Researcher: A loop tyrosine stands out in the largely helical site on our target, an anti-sigma factor antagonist from the Terrabacteria group. The binder is a nanobody, numbered sequentially rather than by an antibody scheme.

Target: MTEATATMDVRNVSQTASVIDIKGDLTADSEDVLMAAYGKAAGERTRAIVLNFSGLQYMNSGGIGLLVTMLVRATRQGQRLLAFGLSEHYRQIFELTSLDEAVEIHEGEHDALAAGGAA

Starting binder: EVQLVESGGGVVQPGGSLRLSCAASGFTDWRLTMMWYRQAAGIERELIASIGIGGLIRYVDSVKGRFTISRDNSENTMYLQMNSLRAEDTGLYYCASLVMRDGGRNPPTYYYWGQGTLVTVSS

Predicted complex (target, then binder):
């Protein structure tokens, strides 16, 4: 398998909510890209950051570790993490690791943004 | 060779305490979560506590406030401090670990299990 470079586009949907569109592979090599995206998404008034996994092709244990690092940072800044677009395989992994208790999983972007209080 | 070895079980009176340990060795894949399960006679094995990546901890309601899961700095030994024990806590306590094997598409997960350590709470 040819490893694709992860891309993460940030959309500031409102003053309090941002979406990160994740495409490609999320591994330990994605650290700089993920942390840069977090920096763009996390403004002073940001209360919700929504992760769009619809373009995710692959995620391994290193990628999960980066998501936990981001969760710790977001929690310290009073920001909620929400997610949509997870495949059944990765949704099951979130459930088995209890990440689904800390990252709110929703069926789509509108649902995630509404839950985050940005609608 | 992957091994999980439990210790610390025994006989204790109601209201008493025990500390269980689980020593992990031989793992080459990433451990996502380490867990304690218990199995009372005639009942399915039940997850009671877990500790995962980033120190994310979960308990079932029946043990909250009485049991504490922790691990040492190496993350090779996990503990379960059990306080205020009740007769219904009697059972075989298992250490388990959820592991992700990196590589390929949709990396699979696997459970590894210890043999169990017996806890008996009786007058």
């Amino acid at each position: 398998m040819t490893e694709a470079t992860a891309t993460m586009d940030v959309r500031n949907v409102s003053q309090t909510a941002s979406v990160i569109d994740i495409k490609g592979d999320l591994t330990a090599d994605s650290e700089d890209v993920l942390m840069a995206a977090y920096g763009k998404a996390a403004g002073e008034r940001t209360r919700a950051i929504v992760l769009n996994f619809s373009g995710l092709q692959y995620m391994n244990s290193g990628g999960i570790g980066l998501l936990v690092t981001m969760l710790v940072r977001a929690t310290r800044q009073g920001q909620r993490l929400l997610a949509f677009g997870l495949s059944e395989h990765y949704r099951q992994i979130f459930e088995l690791t209890s990440l689904d208790e800390a990252v709110e999983i929703h069926e789509g972007e509108h649902d995630a943004l509404a839950a985050g209080g940005a609608a | 060779e992957v091994q999980l070895v439990e210790s610390g079980g025994g006989v204790v009176q109601p209201g008493g305490s025990l500390r269980l340990s689980c020593a992990a060795s031989g793992f080459t894949d990433w451990r996502l979560t380490m867990m304690w399960y218990r199995q009372a006679a005639g009942i399915e094995r039940e997850l009671i506590a877990s500790i995962g990546i980033g120190g994310l901890i979960r308990y079932v309601d029946s043990v909250k406030g009485r049991f504490t899961i922790s691990r040492d700095n190496s993350e090779n030994t996990m503990y379960l401090q059990m306080n205020s024990l009740r007769a219904e806590d009697t059972g075989l306590y298992y250490c388990a670990s959820l592991v992700m094997r990196d590589g390929g598409r949709n990396p699979p997960t696997y459970y590894y299990w210890g043999q169990g350590t017996l806890v008996t709470v009786s007058s």

Modeller: Every structure and binding outcome here is a computational estimate, and none has been measured.

Researcher: The first trial is N106->Y in the binder's CDR3. What is the likely consequence for target engagement?

Modeller: Probably no change. N106 rests against target H89, and tyrosine keeps that contact while also reaching target Y90. The added contact brings no evident benefit, so the starting design remains our baseline.

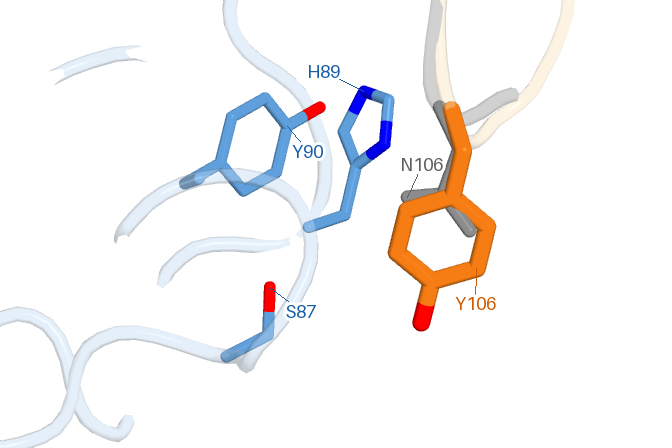
N106->Y, with the old side chain in gray, the new one in orange, and target S87, H89 and Y90 in blue. Here and below, any dashes link polar atoms that lie close in one sampled model; the text counts only contacts that most of the models share.

Researcher: Does D102->L, also in CDR3, improve complementarity?

Modeller: No, predicted binding worsens sharply. D102 lies against target N60 and hydrogen-bonds to target S61. With leucine, the binder cannot be placed reliably, perhaps because a hydrocarbon side chain cannot satisfy these polar neighbours.

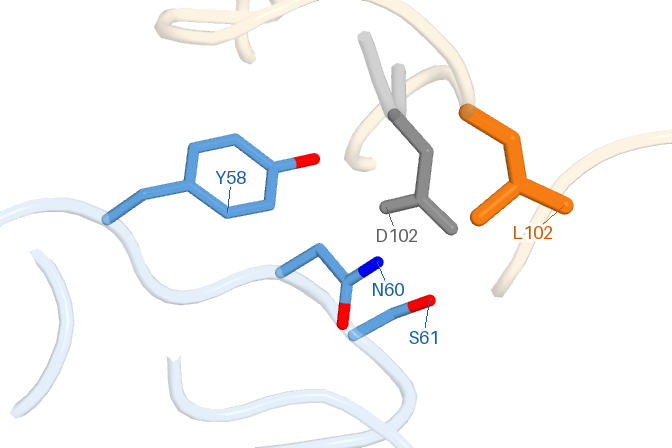
D102->L laid onto the earlier design's pose, beside target Y58, N60 and S61.

Researcher: Does D102->I impair binding?

Modeller: Yes, severely, according to the prediction. Isoleucine branches differently from leucine but is equally unable to replace the aspartate's hydrogen bonding, and again no dependable pose emerges. That suggests polarity matters here.

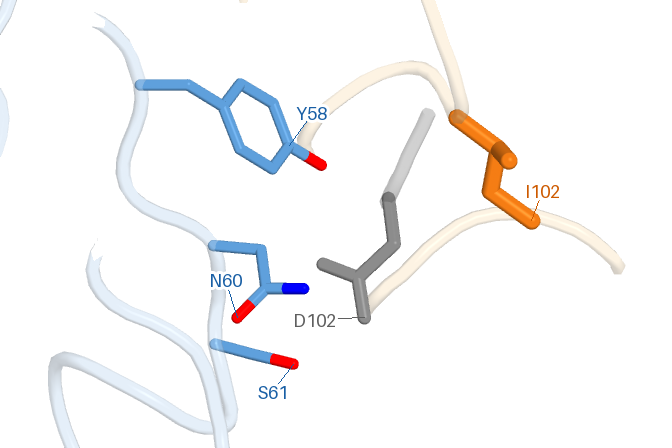
D102->I near target Y58, N60 and S61.

Researcher: Briefly, D102->L with P107->S, and binding?

Modeller: Expected to be much weaker. In the baseline, CDR3's P107 nestles against target Y58 and Y90 and makes a backbone hydrogen bond to target H89. The variant's placement is too uncertain to describe. D102->L is already very damaging alone, so the proline's share is unknown.

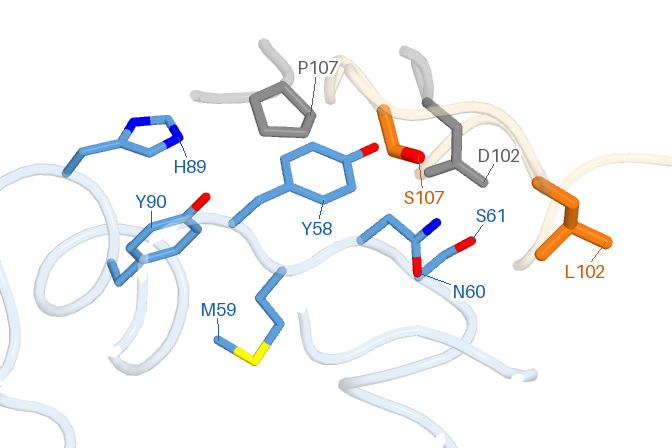
P107->S and D102->L, with target Y58, N60, S61, H89 and Y90.

Researcher: What do you predict for engagement with W30->G in CDR1?

Modeller: Probably stronger engagement. W30 leans on target S61, which glycine only grazes. Less contact doesn't itself explain a gain, though a bulky ring may suit this small polar residue poorly, or glycine may let the loop relax. W30->G joins the baseline.

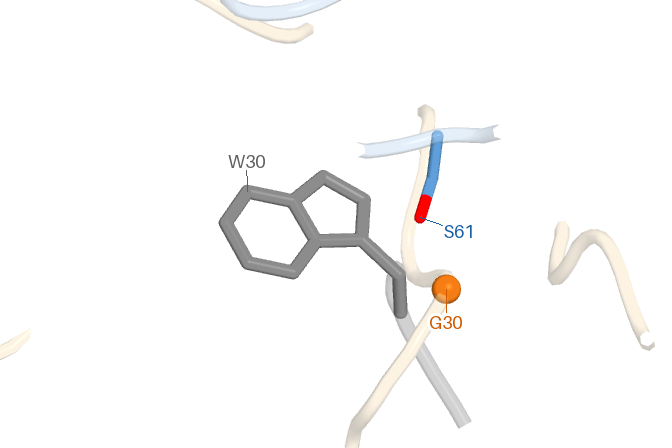
W30->G beside target S61.

Researcher: Does L98->D in CDR3 improve the fit?

Modeller: No, modelled binding is far worse. Binder L98 makes a hydrophobic contact with target L96, and the aspartate variant has no trustworthy pose. Pressing a charge against leucine would cost it water without supplying a polar partner.

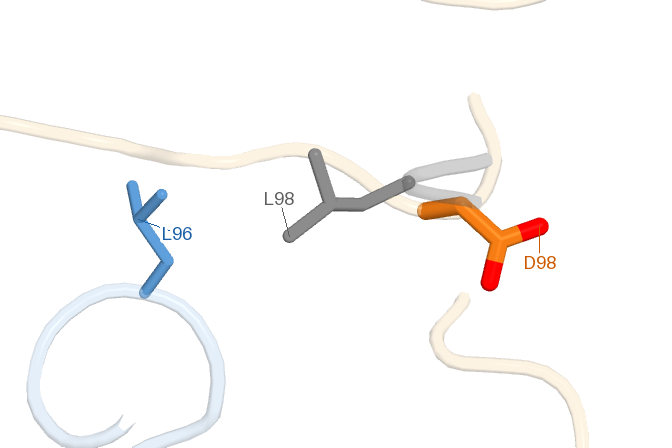
L98->D laid onto the earlier design's pose, next to target L96.

Researcher: Does M100->F in the same loop impair binding?

Modeller: Yes, the predicted loss is large. Binder M100 fits among target N60, S61, I64 and I93, whereas phenylalanine leaves the complex unresolved. Both are hydrophobic, so the likely issue is shape: a flexible chain can go where a rigid ring cannot.

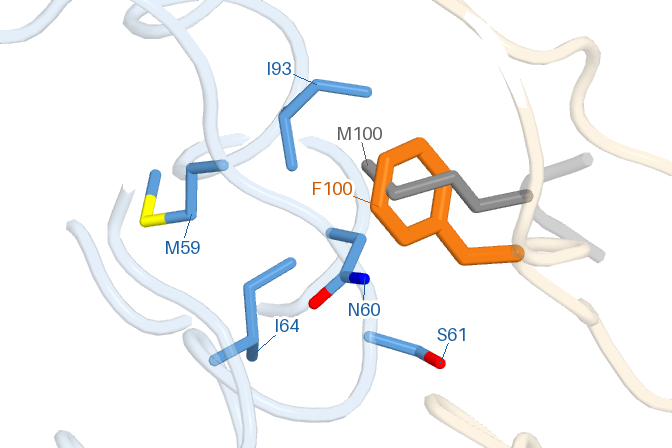
M100->F among target M59, N60, S61, I64 and I93.

Researcher: In short, what do G54->V in CDR2 and Y111->K in CDR3 do together?

Modeller: They greatly weaken predicted binding. V54 settles against target V68, which glycine only brushes, but K111 loses the tyrosine's faint contact with target L96. Binder R58 also stops packing against target S98, and binder D102 loses a hydrogen bond that the baseline makes to target Y58. Neither substitution can be blamed alone, and neither is kept.

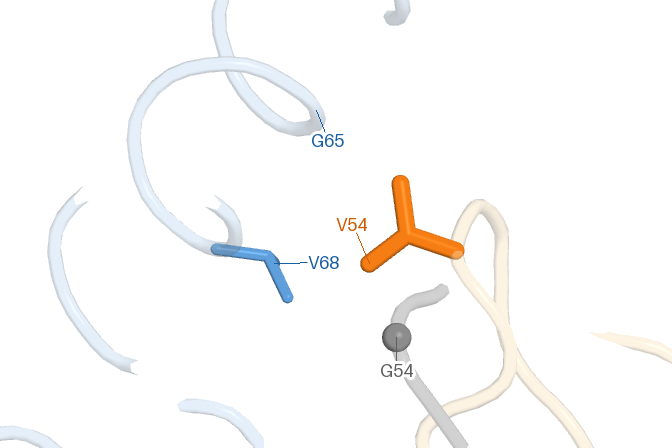
G54->V near target G65 and V68.

Researcher: How should S50->N in CDR2 affect engagement?

Modeller: Probably no real change. S50 only skims target S98, and the longer asparagine hydrogen-bonds to it. That bond may merely replace one with water. The baseline keeps serine.

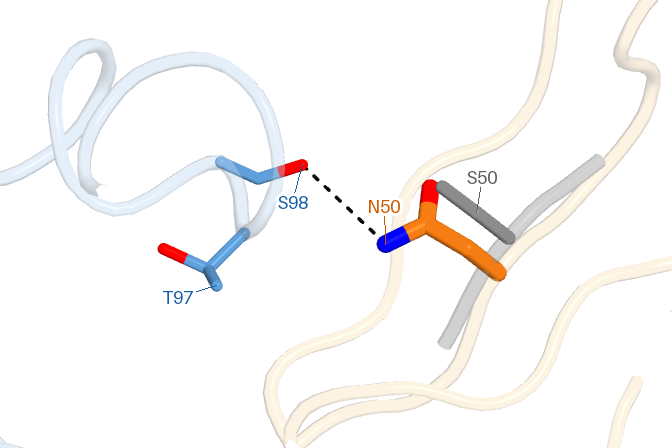
S50->N beside target T97 and S98.

Researcher: Does R58->E in CDR2 make the surfaces more complementary?

Modeller: No, computed binding falls steeply. Binder R58 forms salt bridges with target D100 and E101, lies along target S98 and E101, and hydrogen-bonds to that serine. Glutamate yields no reliable pose, plausibly because the acidic patch repels it.

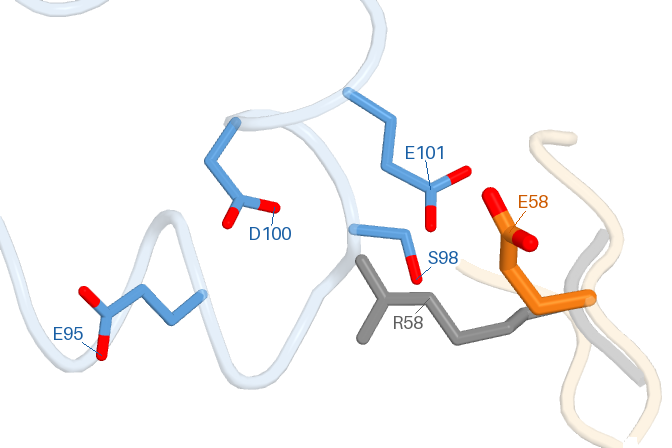
R58->E laid onto the earlier design's pose, with target E95, S98, D100 and E101.

Researcher: Does the binder substitution S50->D harm binding?

Modeller: No, binding is predicted to stay about the same. Like serine, aspartate hardly reaches target S98. This seems a peripheral position that tolerates small polar residues, and the baseline is unchanged.

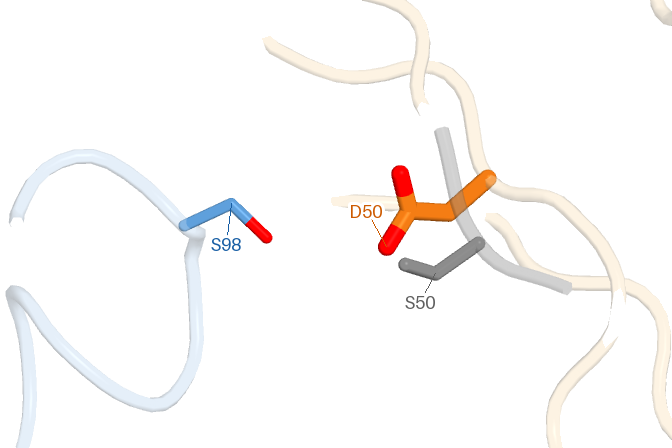
S50->D next to target S98.

Researcher: Briefly, G104->D in CDR3?

Modeller: No appreciable effect is expected. Either residue only grazes target Y58. Nearby, binder D102 trades its hydrogen bond to that tyrosine for contact with target N60, while binder G103 gains a backbone hydrogen bond to the tyrosine. These shifts may cancel, and glycine stays.

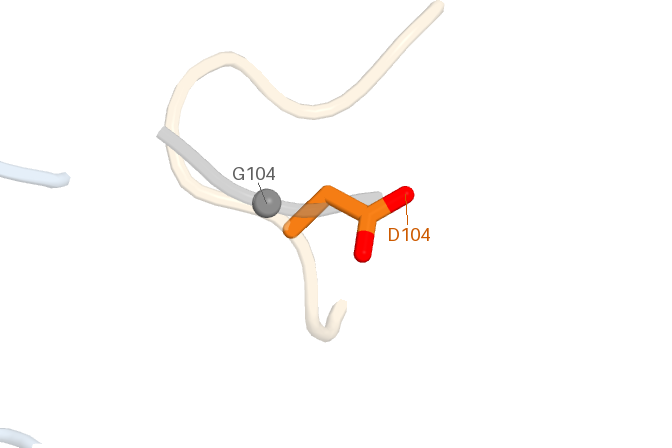
G104->D, with no target residue close enough to be drawn.

Researcher: Predict engagement for a trial combining M100->L and R105->N in CDR3.

Modeller: Probably weaker. Leucine keeps methionine's contacts with target N60 and I93 but loses target S61 and I64. N105 makes no lasting contact, whereas R105 has a backbone hydrogen bond to target Y90. Binder D102 and G103 shift their contacts as in the previous trial. Either substitution could be responsible, and both are dropped.

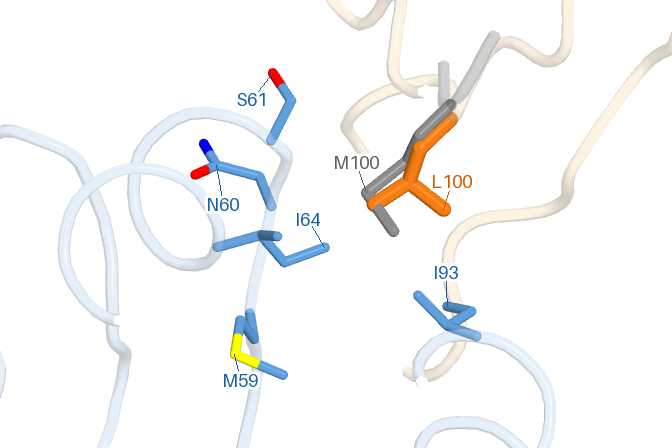
M100->L among target M59, N60, S61, I64 and I93.

Researcher: Do R31->I in CDR1 and R58->H in CDR2 together improve complementarity?

Modeller: Predicted binding improves, though the contacts don't show why. Neither residue at binder position 31 touches the target consistently. H58 gives up the arginine's salt bridges and hydrogen bond, only brushing target S98 and E101, and binder M100 loses contact with target I64. Both substitutions enter the baseline, with their separate effects unknown.

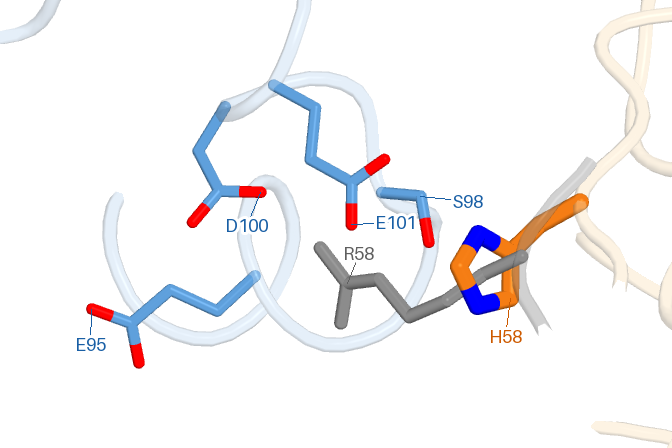
R58->H near target E95, S98, D100 and E101.

Researcher: Does G52->V in CDR2 impair binding?

Modeller: No, it improves modelled binding. G52 has no persistent contact, while valine lightly touches target V68 and T97. Binder I53 gains packing against target I64 and binder D29 a backbone hydrogen bond to target S61, although binder L56 loses its packing with target L99. Valine may help by reseating the neighbouring loops. It is carried forward.

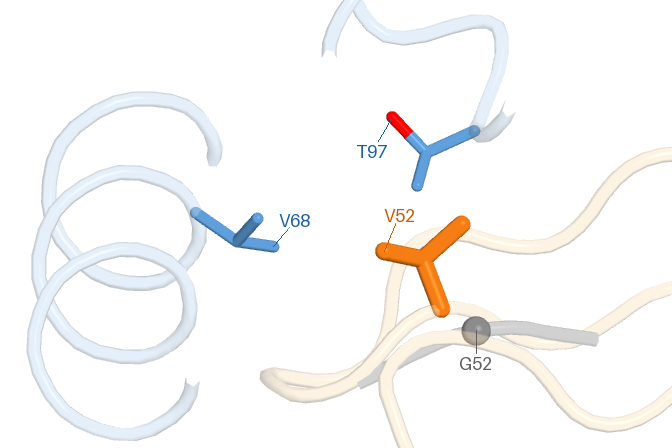
G52->V beside target V68 and T97.

Researcher: And L98->S in CDR3, briefly?

Modeller: It weakens predicted binding. Serine scarcely reaches target L96, the leucine's partner. Binder Y111 now packs there, as does binder T109, which leaves target I93, and binder M100 gains contact with target S61. These adjustments apparently cannot replace the hydrophobic side chain, so leucine stays.

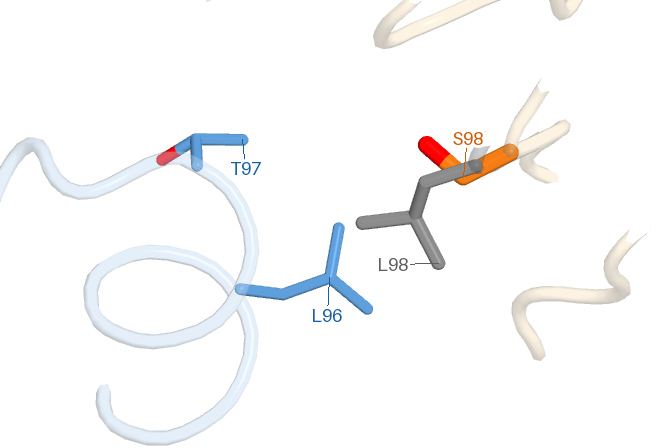
L98->S near target L96 and T97.

Researcher: Which design comes out best overall?

Modeller: The one carrying W30->G, R31->I, G52->V and R58->H. It is predicted to bind far better than the start, and its interface is modelled with confidence.

Its sequence: EVQLVESGGGVVQPGGSLRLSCAASGFTDGILTMMWYRQAAGIERELIASIVIGGLIHYVDSVKGRFTISRDNSENTMYLQMNSLRAEDTGLYYCASLVMRDGGRNPPTYYYWGQGTLVTVSS

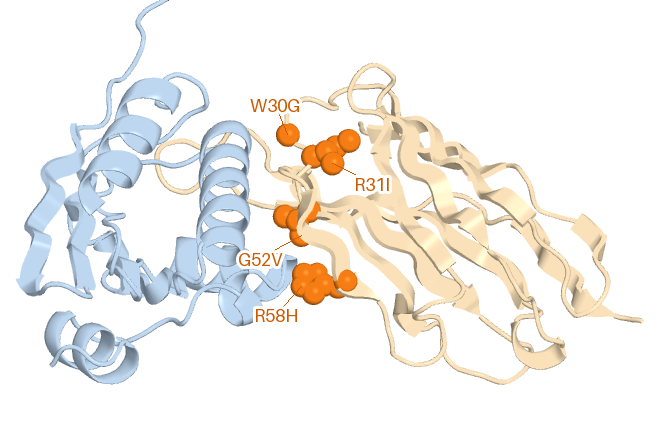
The whole final complex, with the target in pale blue, the binder in pale orange and the side chains that differ from the start as orange spheres.

Researcher: So what does this target want from a binder?

Modeller: The predictions favor well-fitted nonpolar contacts with its helices. In CDR3, L98 meets target L96, M100 spans target N60 and I93, and T109 also rests on I93. In CDR2, I53 covers target S61, I64 and G65, and valine is preferred to glycine next door at 52. CDR1 sets L32 against target S61 and T97, and fares better with glycine than tryptophan at 30.

Binder P107 and N106 cover the target's aromatic cluster of Y58, H89 and Y90. Backbone hydrogen bonds link binder D29, R105 and P107 to target S61, Y90 and H89, respectively.

On the binder, the predictions argue against small polar or acidic residues at 98, a rigid ring at 100, and a negative charge at 58, although salt bridges from 58 appear dispensable. They also favor aspartate over branched hydrophobic residues at 102, even though it is not among the best design's main contacts. Extra contacts from 50 or 106 bring no predicted gain.